# Varying a nanobody against ribosomal protein bL21

The target was large ribosomal subunit protein bL21 from Chloroflexota.

Target sequence: MEYAIIQTGGKQYRVQPGDLITVEKLEGDEGSTVELDQVLLIAKDSNVSIGQPMVQGAKVVAEVAQQGRADKVIVFKYKPKTRYHVKNGHRQSVTKLSIKQIVAEGESPQAPKRRKRATNGA

Starting nanobody: DVQLVESGGGLVQPGGSLRLSCAASGRTSGTIVQGWFRQAPGKEREFIGAIIISVGFTYYALSEKGRFTISRDNSKNTLYLQMNSLRPEDTAVYYCAAAPGPYFEEAEDYDYWGQGTLVTVSS

Computed backbone of the complex, before any changes:
Amino acid sequence: MEYAIIQTGGKQYRVQPGDLITVEKLEGDEGSTVELDQVLLIAKDSNVSIGQPMVQGAKVVAEVAQQGRADKVIVFKYKPKTRYHVKNGHRQSVTKLSIKQIVAEGESPQAPKRRKRATNGA
Amino acid sequence: DVQLVESGGGLVQPGGSLRLSCAASGRTSGTIVQGWFRQAPGKEREFIGAIIISVGFTYYALSEKGRFTISRDNSKNTLYLQMNSLRPEDTAVYYCAAAPGPYFEEAEDYDYWGQGTLVTVSS
């Protein structure tokens, strides 16, 4: 059982491996790996590391699942209705992240970020 | 050990607001999480939300609909629950609790409990 508290975009998130979260836009193409190093707390089983304010040497490895929703929304409206909804005033300035691993100081990332990123289009 | 005392409960009309307090005293240094629970008549104790004291992170149960806000005054060792837009189904005994952490979503995670304060929401 594990989780981390991370901070990005001025907001805090409780994350676990397998979570999908939406944060303020981060750089990175869809499918690429992002390392979130503003970690406030890590819990791994009964062990807890509390940052002051950050947990040194810790990071959360995530994959960029989606950048901005505007691009995908436009494609979805291809259905020739010609009368599309514009009610989705959602900000194109968001990034969806798929949380892969919580890495404490001294731990090695297990993530397949090396082979999963761009070369392996699988 | 830690003593927790809730206050602020009472009778309130539907749509009203109420703020509960939980004063902590004793040896609080080993406690990194405080939480709020409630127990309605004939029901299991229900997790409302928690705060991780050192980082100020608040977490709310999925069933919470943004009507409740947890805050803490660290200088007074006092936890608060602000409840807005209250409904009759919010009628329950509200408990504060404290734990060494790091987990906080289950009643079993908590070592110390207050006596509870009754909130009655009735038209």

All structures and outcomes here are computed predictions, untested by experiment.

## The aromatic contacts and their neighbors

Trial 1 changed the nanobody's Phe57 to Thr and Tyr103 to Met (numbering runs sequentially along each chain). Phe57, in the CDR2 loop, had rested against target Ile5, Gln12, Tyr13 and Arg14. Tyr103, in CDR3, had touched target Met1, Tyr3, Ala43 and Asp45, hydrogen-bonding to the backbones of Met1 and Asp45. The variant scored far below its parent, the best design so far. It had no reliable binding pose, possibly because two broad rings were lost at once.

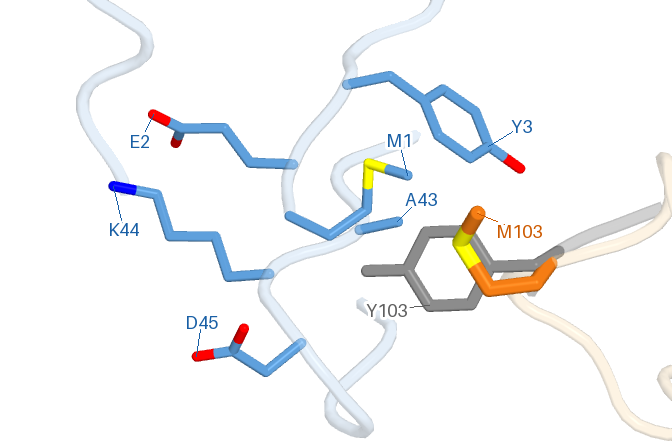
Tyr103 to Met, overlaid on the parent's pose near target Met1, Tyr3 and Asp45, with the old side chain gray, the new one orange and target residues blue. In every panel, a dashed line is a polar contact in that particular model; only those that persist from model to model count as bonds in the text.

Trial 2 changed Ile52 to Phe and Val55 to Ile in CDR2. Ile52 had contacted target Ile5, while Val55 had grazed target Gln12 and Leu40. The pair scored about level with the parent and was not kept. Both new residues touched target Ile5 and Leu41, and Phe52 also reached target Tyr3. However, binder Tyr103 lost its packing against target Tyr3 and Ala43, so gains in one loop may have been offset in another.

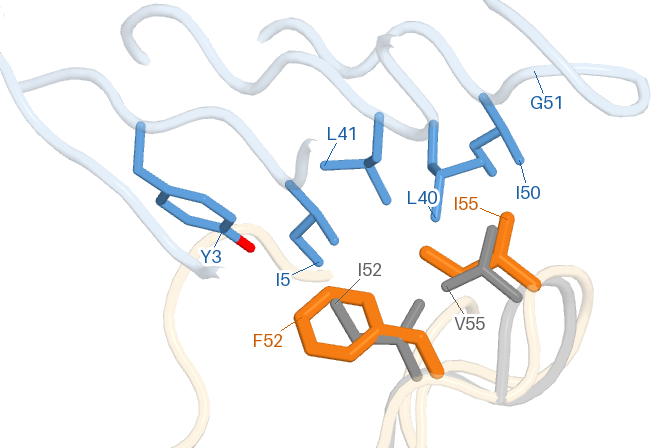
Ile52 to Phe and Val55 to Ile, beside target Tyr3, Ile5, Leu40 and Leu41.

Trial 3 changed Pro100 to Arg and Phe104 to Ala in CDR3. Pro100 had made no lasting target contact, and Phe104 had leaned on target Tyr3. The pair was predicted to boost binding greatly, and this variant became the parent. Neither new residue held a steady contact. Elsewhere, binder Val55 gained target Ile5, and binder Ile32 lost target Ile50. These contacts did not explain the gain, and neither substitution was tested alone.

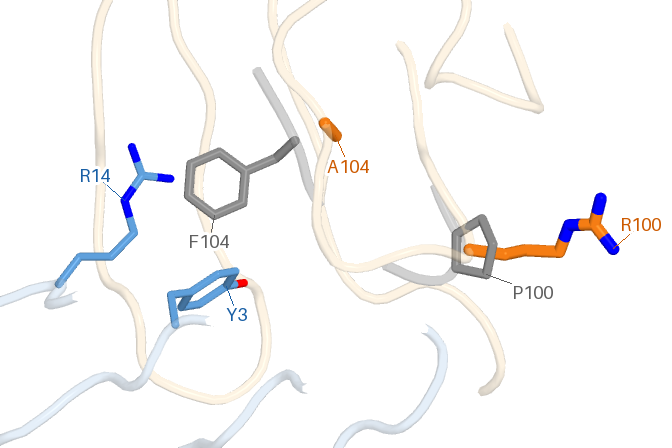
Pro100 to Arg and Phe104 to Ala, with target Tyr3 and Arg14.

Trial 4 changed Pro102 to Tyr and Tyr103 to His. Pro102 had nestled against target Tyr3, Ala43 and Val48, with a backbone hydrogen bond to Tyr3, while Tyr103 had bridged target Met1 and Asp45. The result was computed to be strongly unfavorable, with no dependable pose. Proline's compact, rigid ring may have suited this spot, and the shorter histidine probably could not reproduce tyrosine's bonds.

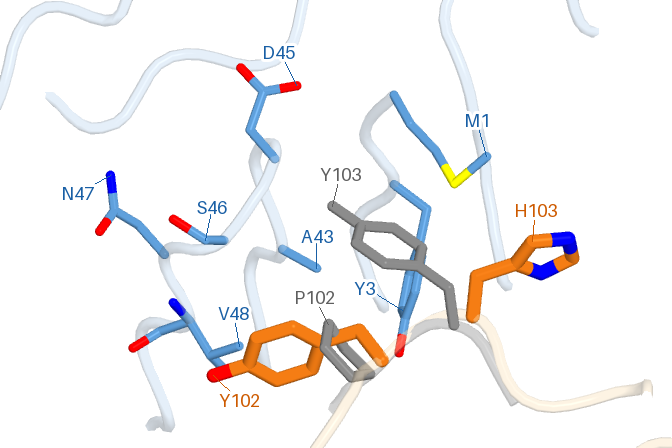
Pro102 to Tyr and Tyr103 to His, overlaid on the parent's pose near target Met1, Tyr3, Asp45 and Val48.

## Around target Gln12 and Arg14

Trial 5 changed Gly56 to Leu and Phe57 to Leu. Gly56 had only brushed target Gln12, whereas Phe57 had covered target Ile5 and Gln12 through Arg14. This pair was expected to hurt badly, and the nanobody could not be placed with confidence. Leucine may have been a poor replacement for a flat ring, or the loop may have needed glycine's flexibility.

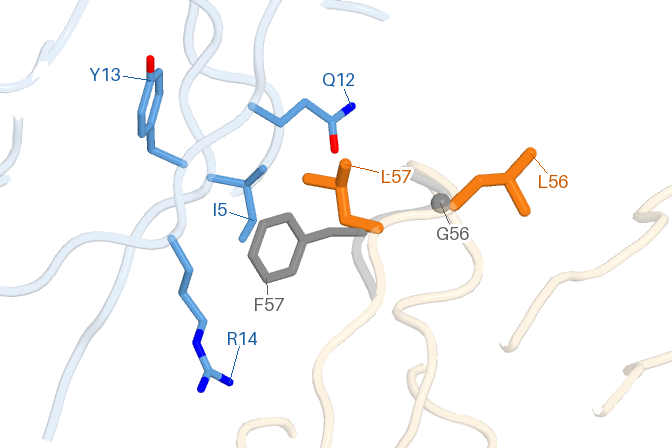
Gly56 to Leu and Phe57 to Leu, overlaid on the parent's pose near target Ile5, Gln12, Tyr13 and Arg14.

Trial 6 changed Gly56 to Tyr, at the edge of target Gln12, and Tyr59 to Trp, where the CDR2 tyrosine had lain against target Arg14. The variant scored below the parent. Tyr56 still only skimmed Gln12 and Trp59 still met Arg14, but binder Val55 lost target Ile5. The larger rings found no new partners and may have nudged CDR2 out of place.

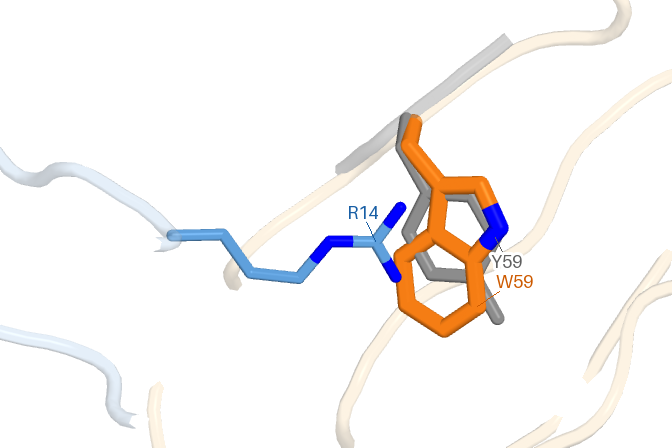
Tyr59 to Trp, beside target Arg14.

Trial 7 changed Ile32 to Lys in CDR1 and Glu105 to Asp in CDR3. Ile32 had touched target Val48, and Glu105 had formed a salt bridge with target Arg14. The pair was predicted to diminish binding sharply, and no convincing pose emerged. Lysine put a charge at a hydrophobic contact, while aspartate shortened the acid's reach, and either could have been responsible.

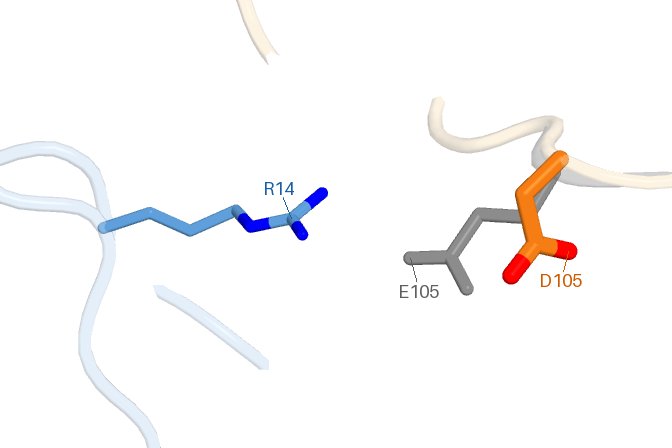
Glu105 to Asp, overlaid on the parent's pose beside target Arg14.

Trial 8 changed Ser54 to Ile and Tyr59 to Asp in CDR2. The old residues had contacted target Ile50 and Arg14, respectively. The variant scored far below the parent, leaving its pose uncertain. Although aspartate complements arginine's charge, it lacks a ring for arginine to lie against. Isoleucine may also have crowded the space that serine occupied.

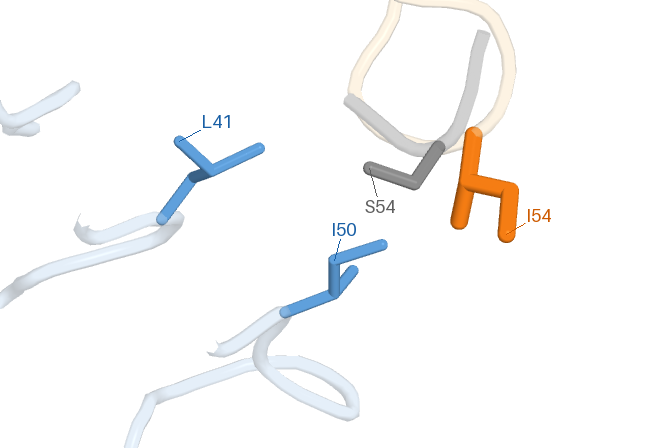
Ser54 to Ile, near target Leu41 and Ile50.

## The hydrophobic face of the target's strands

Trial 9 changed Gly56 to Val, where glycine had grazed target Gln12, and Pro102 to Phe, where proline had met target Tyr3, Ala43 and Val48. The pair was computed to be highly unfavorable and gave no trustworthy pose. As in trial 4, an aromatic ring may have been too bulky for position 102, though valine could also have strained CDR2.

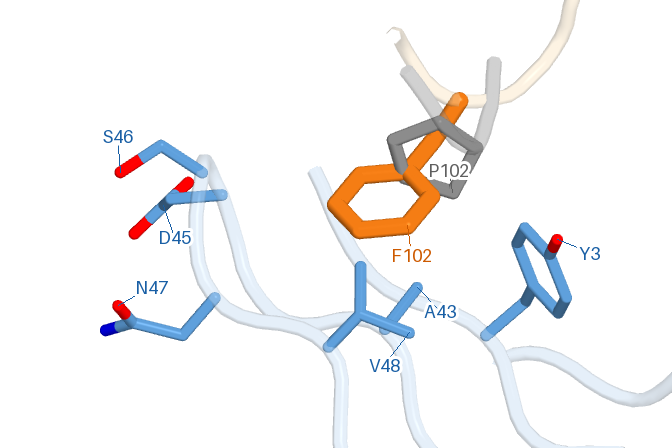
Pro102 to Phe, overlaid on the parent's pose near target Tyr3, Ala43 and Val48.

Trial 10 changed Ile52 to Phe and Ser54 to Ala. In this parent, Ile52 had touched target Tyr3 and Ile5, and Ser54 had touched target Ile50. The substitutions were expected to hurt severely, and the binding arrangement was unresolved. Phe52 had been tolerated in trial 2, so either its fit depended on its surroundings or the loss of serine's hydroxyl may have mattered.

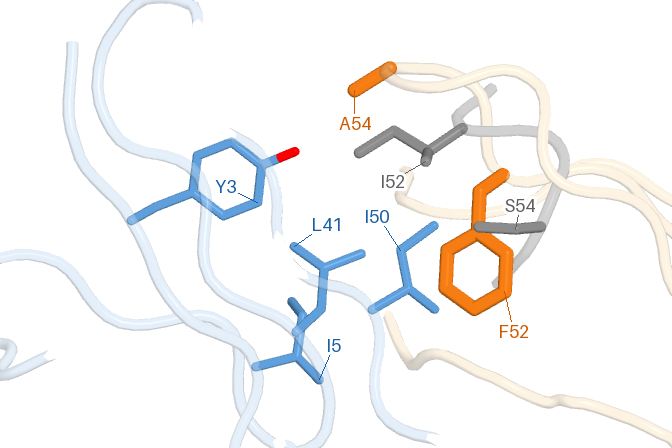
Ile52 to Phe and Ser54 to Ala, with target Tyr3, Ile5, Leu41 and Ile50.

Trial 11 repeated Ile52 to Phe and Val55 to Ile on the current parent. Ile52 had lain against target Tyr3 and Ile5, and Val55 against target Ile5 and Leu40, with a backbone hydrogen bond to target Gln12. The variant scored far below the parent and lacked a reliable pose. The same pair had been neutral before Arg100 and Ala104 arrived, suggesting that what CDR2 could accommodate depended on CDR3.

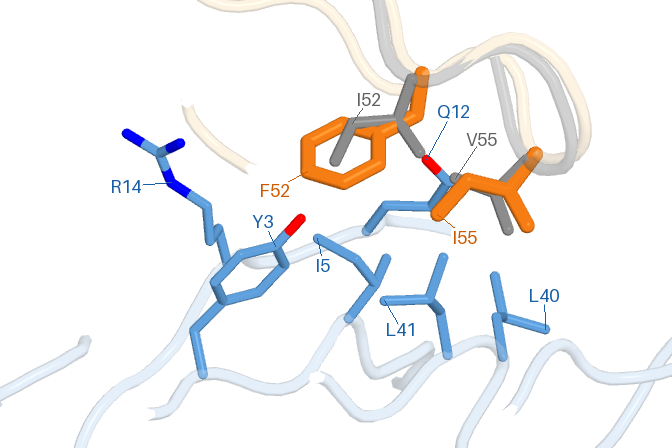
Ile52 to Phe and Val55 to Ile, overlaid on the parent's pose near target Tyr3, Ile5, Leu40 and Leu41.

Trial 12 changed Val55 to Ser and Tyr103 to Phe. Valine had contacted target Ile5 and Leu40, and tyrosine had bonded to the target backbone at Met1 and Asp45. The pair was predicted to diminish binding greatly, with no clear placement on the target. Serine offered less hydrophobic surface and phenylalanine lacked the hydrogen-bonding hydroxyl, so both loops may have lost their hold.

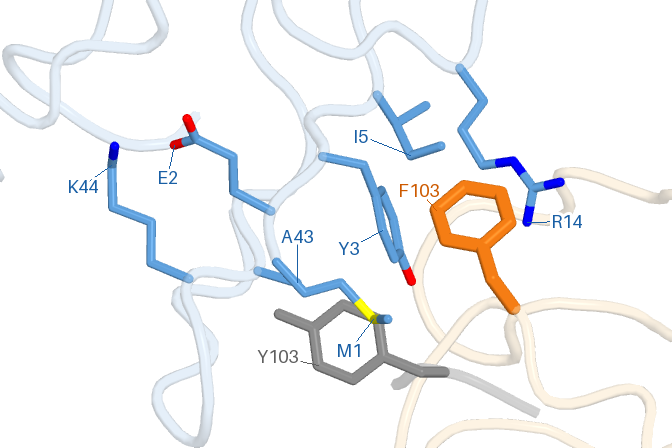
Tyr103 to Phe, overlaid on the parent's pose near target Met1, Tyr3 and Ala43.

Trial 13 changed Gly56 to Asn, next to target Gln12, and Tyr103 to Met, where tyrosine had linked target Met1 and Asp45. The result was computed to be unfavorable. Asn56 made no persistent contact, while Met103 stretched along target Met1 through Tyr3 and Ala43 through Asp45 without the hydrogen bonds. Binder Pro102 gained target Ser46, and binder Ile32 lost target Val48. Wider packing apparently did not make up for what was lost.

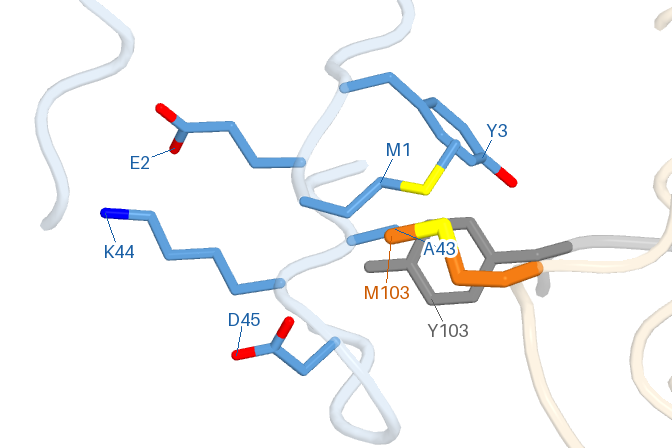
Tyr103 to Met, among target Met1, Glu2, Tyr3, Ala43, Lys44 and Asp45.

Trial 14 changed Val55 to Ile and Ala104 to Phe. Val55 had touched target Ile5 and Leu40 and bonded to target Gln12, while Ala104 had no steady partner. The variant scored above the parent and replaced it. Ile55 added target Leu41 but gave up the Gln12 bond, and the restored Phe104 met target Tyr3. Binder Ile52 also reached Leu41 and binder Tyr59 gained a hydrogen bond to target Arg14, although binder Ile32 lost target Val48. Fuller coverage of the hydrophobic face was a plausible cause, with neither substitution earning sole credit.

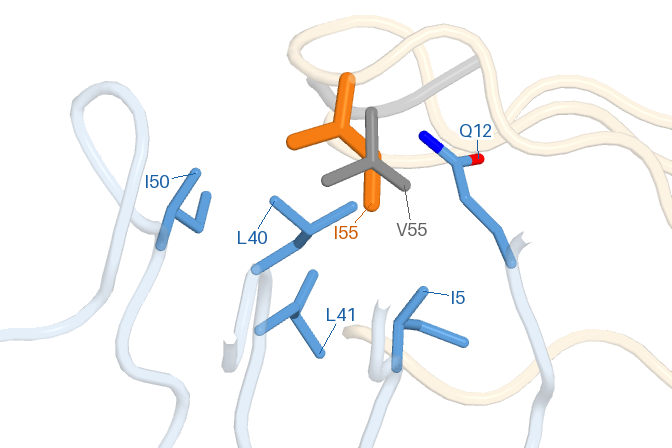
Val55 to Ile, beside target Ile5, Gln12, Leu40 and Leu41.

## The contacts of the binder's tyrosines

Trial 15 changed Ile55 to Leu and Tyr103 to Leu. Ile55 had covered target Ile5, Leu40 and Leu41, and Tyr103 had spanned target Met1, Tyr3, Ala43 and Asp45. The pair was expected to hurt greatly. Leu55 kept the same partners, but Leu103 retained only Met1 and Tyr3, with no hydrogen bonds. That pointed to position 103 as the likelier cause.

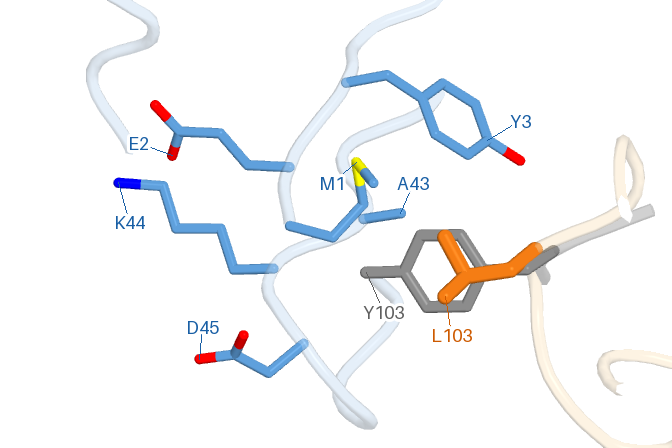
Tyr103 to Leu, with target Met1, Tyr3, Ala43 and Asp45.

Trial 16 changed Ile52 to Tyr and Tyr59 to Glu. Ile52 had sat against target Tyr3, Ile5 and Leu41, while Tyr59 had both packed against and hydrogen-bonded to target Arg14. The variant was computed to be strongly unfavorable, without a credible pose. An acid may again have been a poor exchange for the ring at 59, and tyrosine may have been too large or polar at 52.

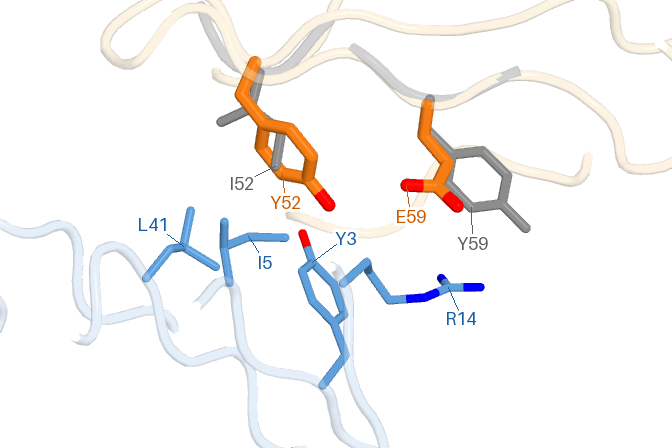
Ile52 to Tyr and Tyr59 to Glu, overlaid on the parent's pose near target Tyr3, Ile5, Arg14 and Leu41.

Trial 17 changed Tyr59 to Thr and Tyr103 to Phe. The first tyrosine had bonded to target Arg14, and the second to target Met1 and Asp45. The pair was predicted to diminish binding. Thr59 had no stable contact, though binder Phe104 now touched Arg14. Phe103 kept tyrosine's packing and added target Glu2 but lost the hydrogen bonds. The missing ring at 59 and missing hydroxyl at 103 could each have contributed.

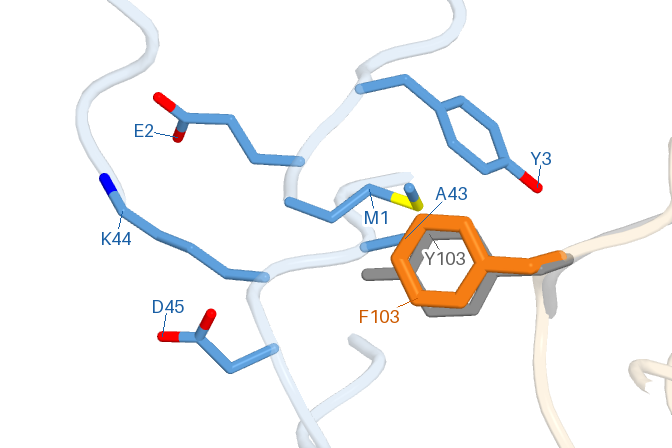
Tyr103 to Phe, beside target Met1, Glu2, Tyr3, Ala43 and Asp45.

## The interface as a whole

The best design came from trial 14 and scored far above the start, with a confidently predicted interface. It differed from the start only by Val55 to Ile and Pro100 to Arg.

Final nanobody: DVQLVESGGGLVQPGGSLRLSCAASGRTSGTIVQGWFRQAPGKEREFIGAIIISIGFTYYALSEKGRFTISRDNSKNTLYLQMNSLRPEDTAVYYCAAARGPYFEEAEDYDYWGQGTLVTVSS

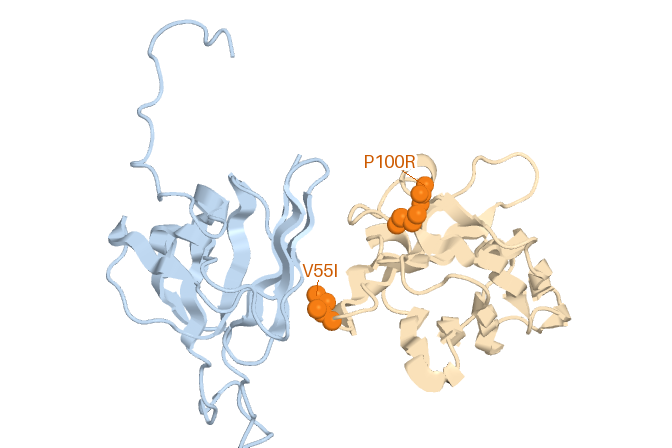
The final complex, with the target pale blue, the binder pale orange, and the side chains from Val55 to Ile and Pro100 to Arg as orange spheres.

The predictions favored a binder that covered the target's strands with closely fitting hydrophobic side chains. Branched Ile52 and Ile55 shared the patch formed by target Ile5, Leu40 and Leu41, and the flat ring of Phe57 spanned target Ile5 and Gln12 through Arg14. Compact Pro102 and aromatic Phe104 met target Tyr3, although a design with Ala104 also did well. Arg100 was present in both improved designs, for reasons its contacts did not reveal.

The favored polar contacts were equally specific: binder Tyr103 bonded to the target backbone at Met1 and Asp45, while binder Tyr59 and Glu105 held target Arg14 with a ring, a hydrogen bond and a salt bridge.

Because substitutions came in pairs, individual penalties remained inferences. Still, the predictions argued against replacing the binder's Tyr103, even with phenylalanine, removing the rings at 57 or 59, adding a side chain at Gly56, shortening Glu105, or putting bulky aromatics at 52 or 102.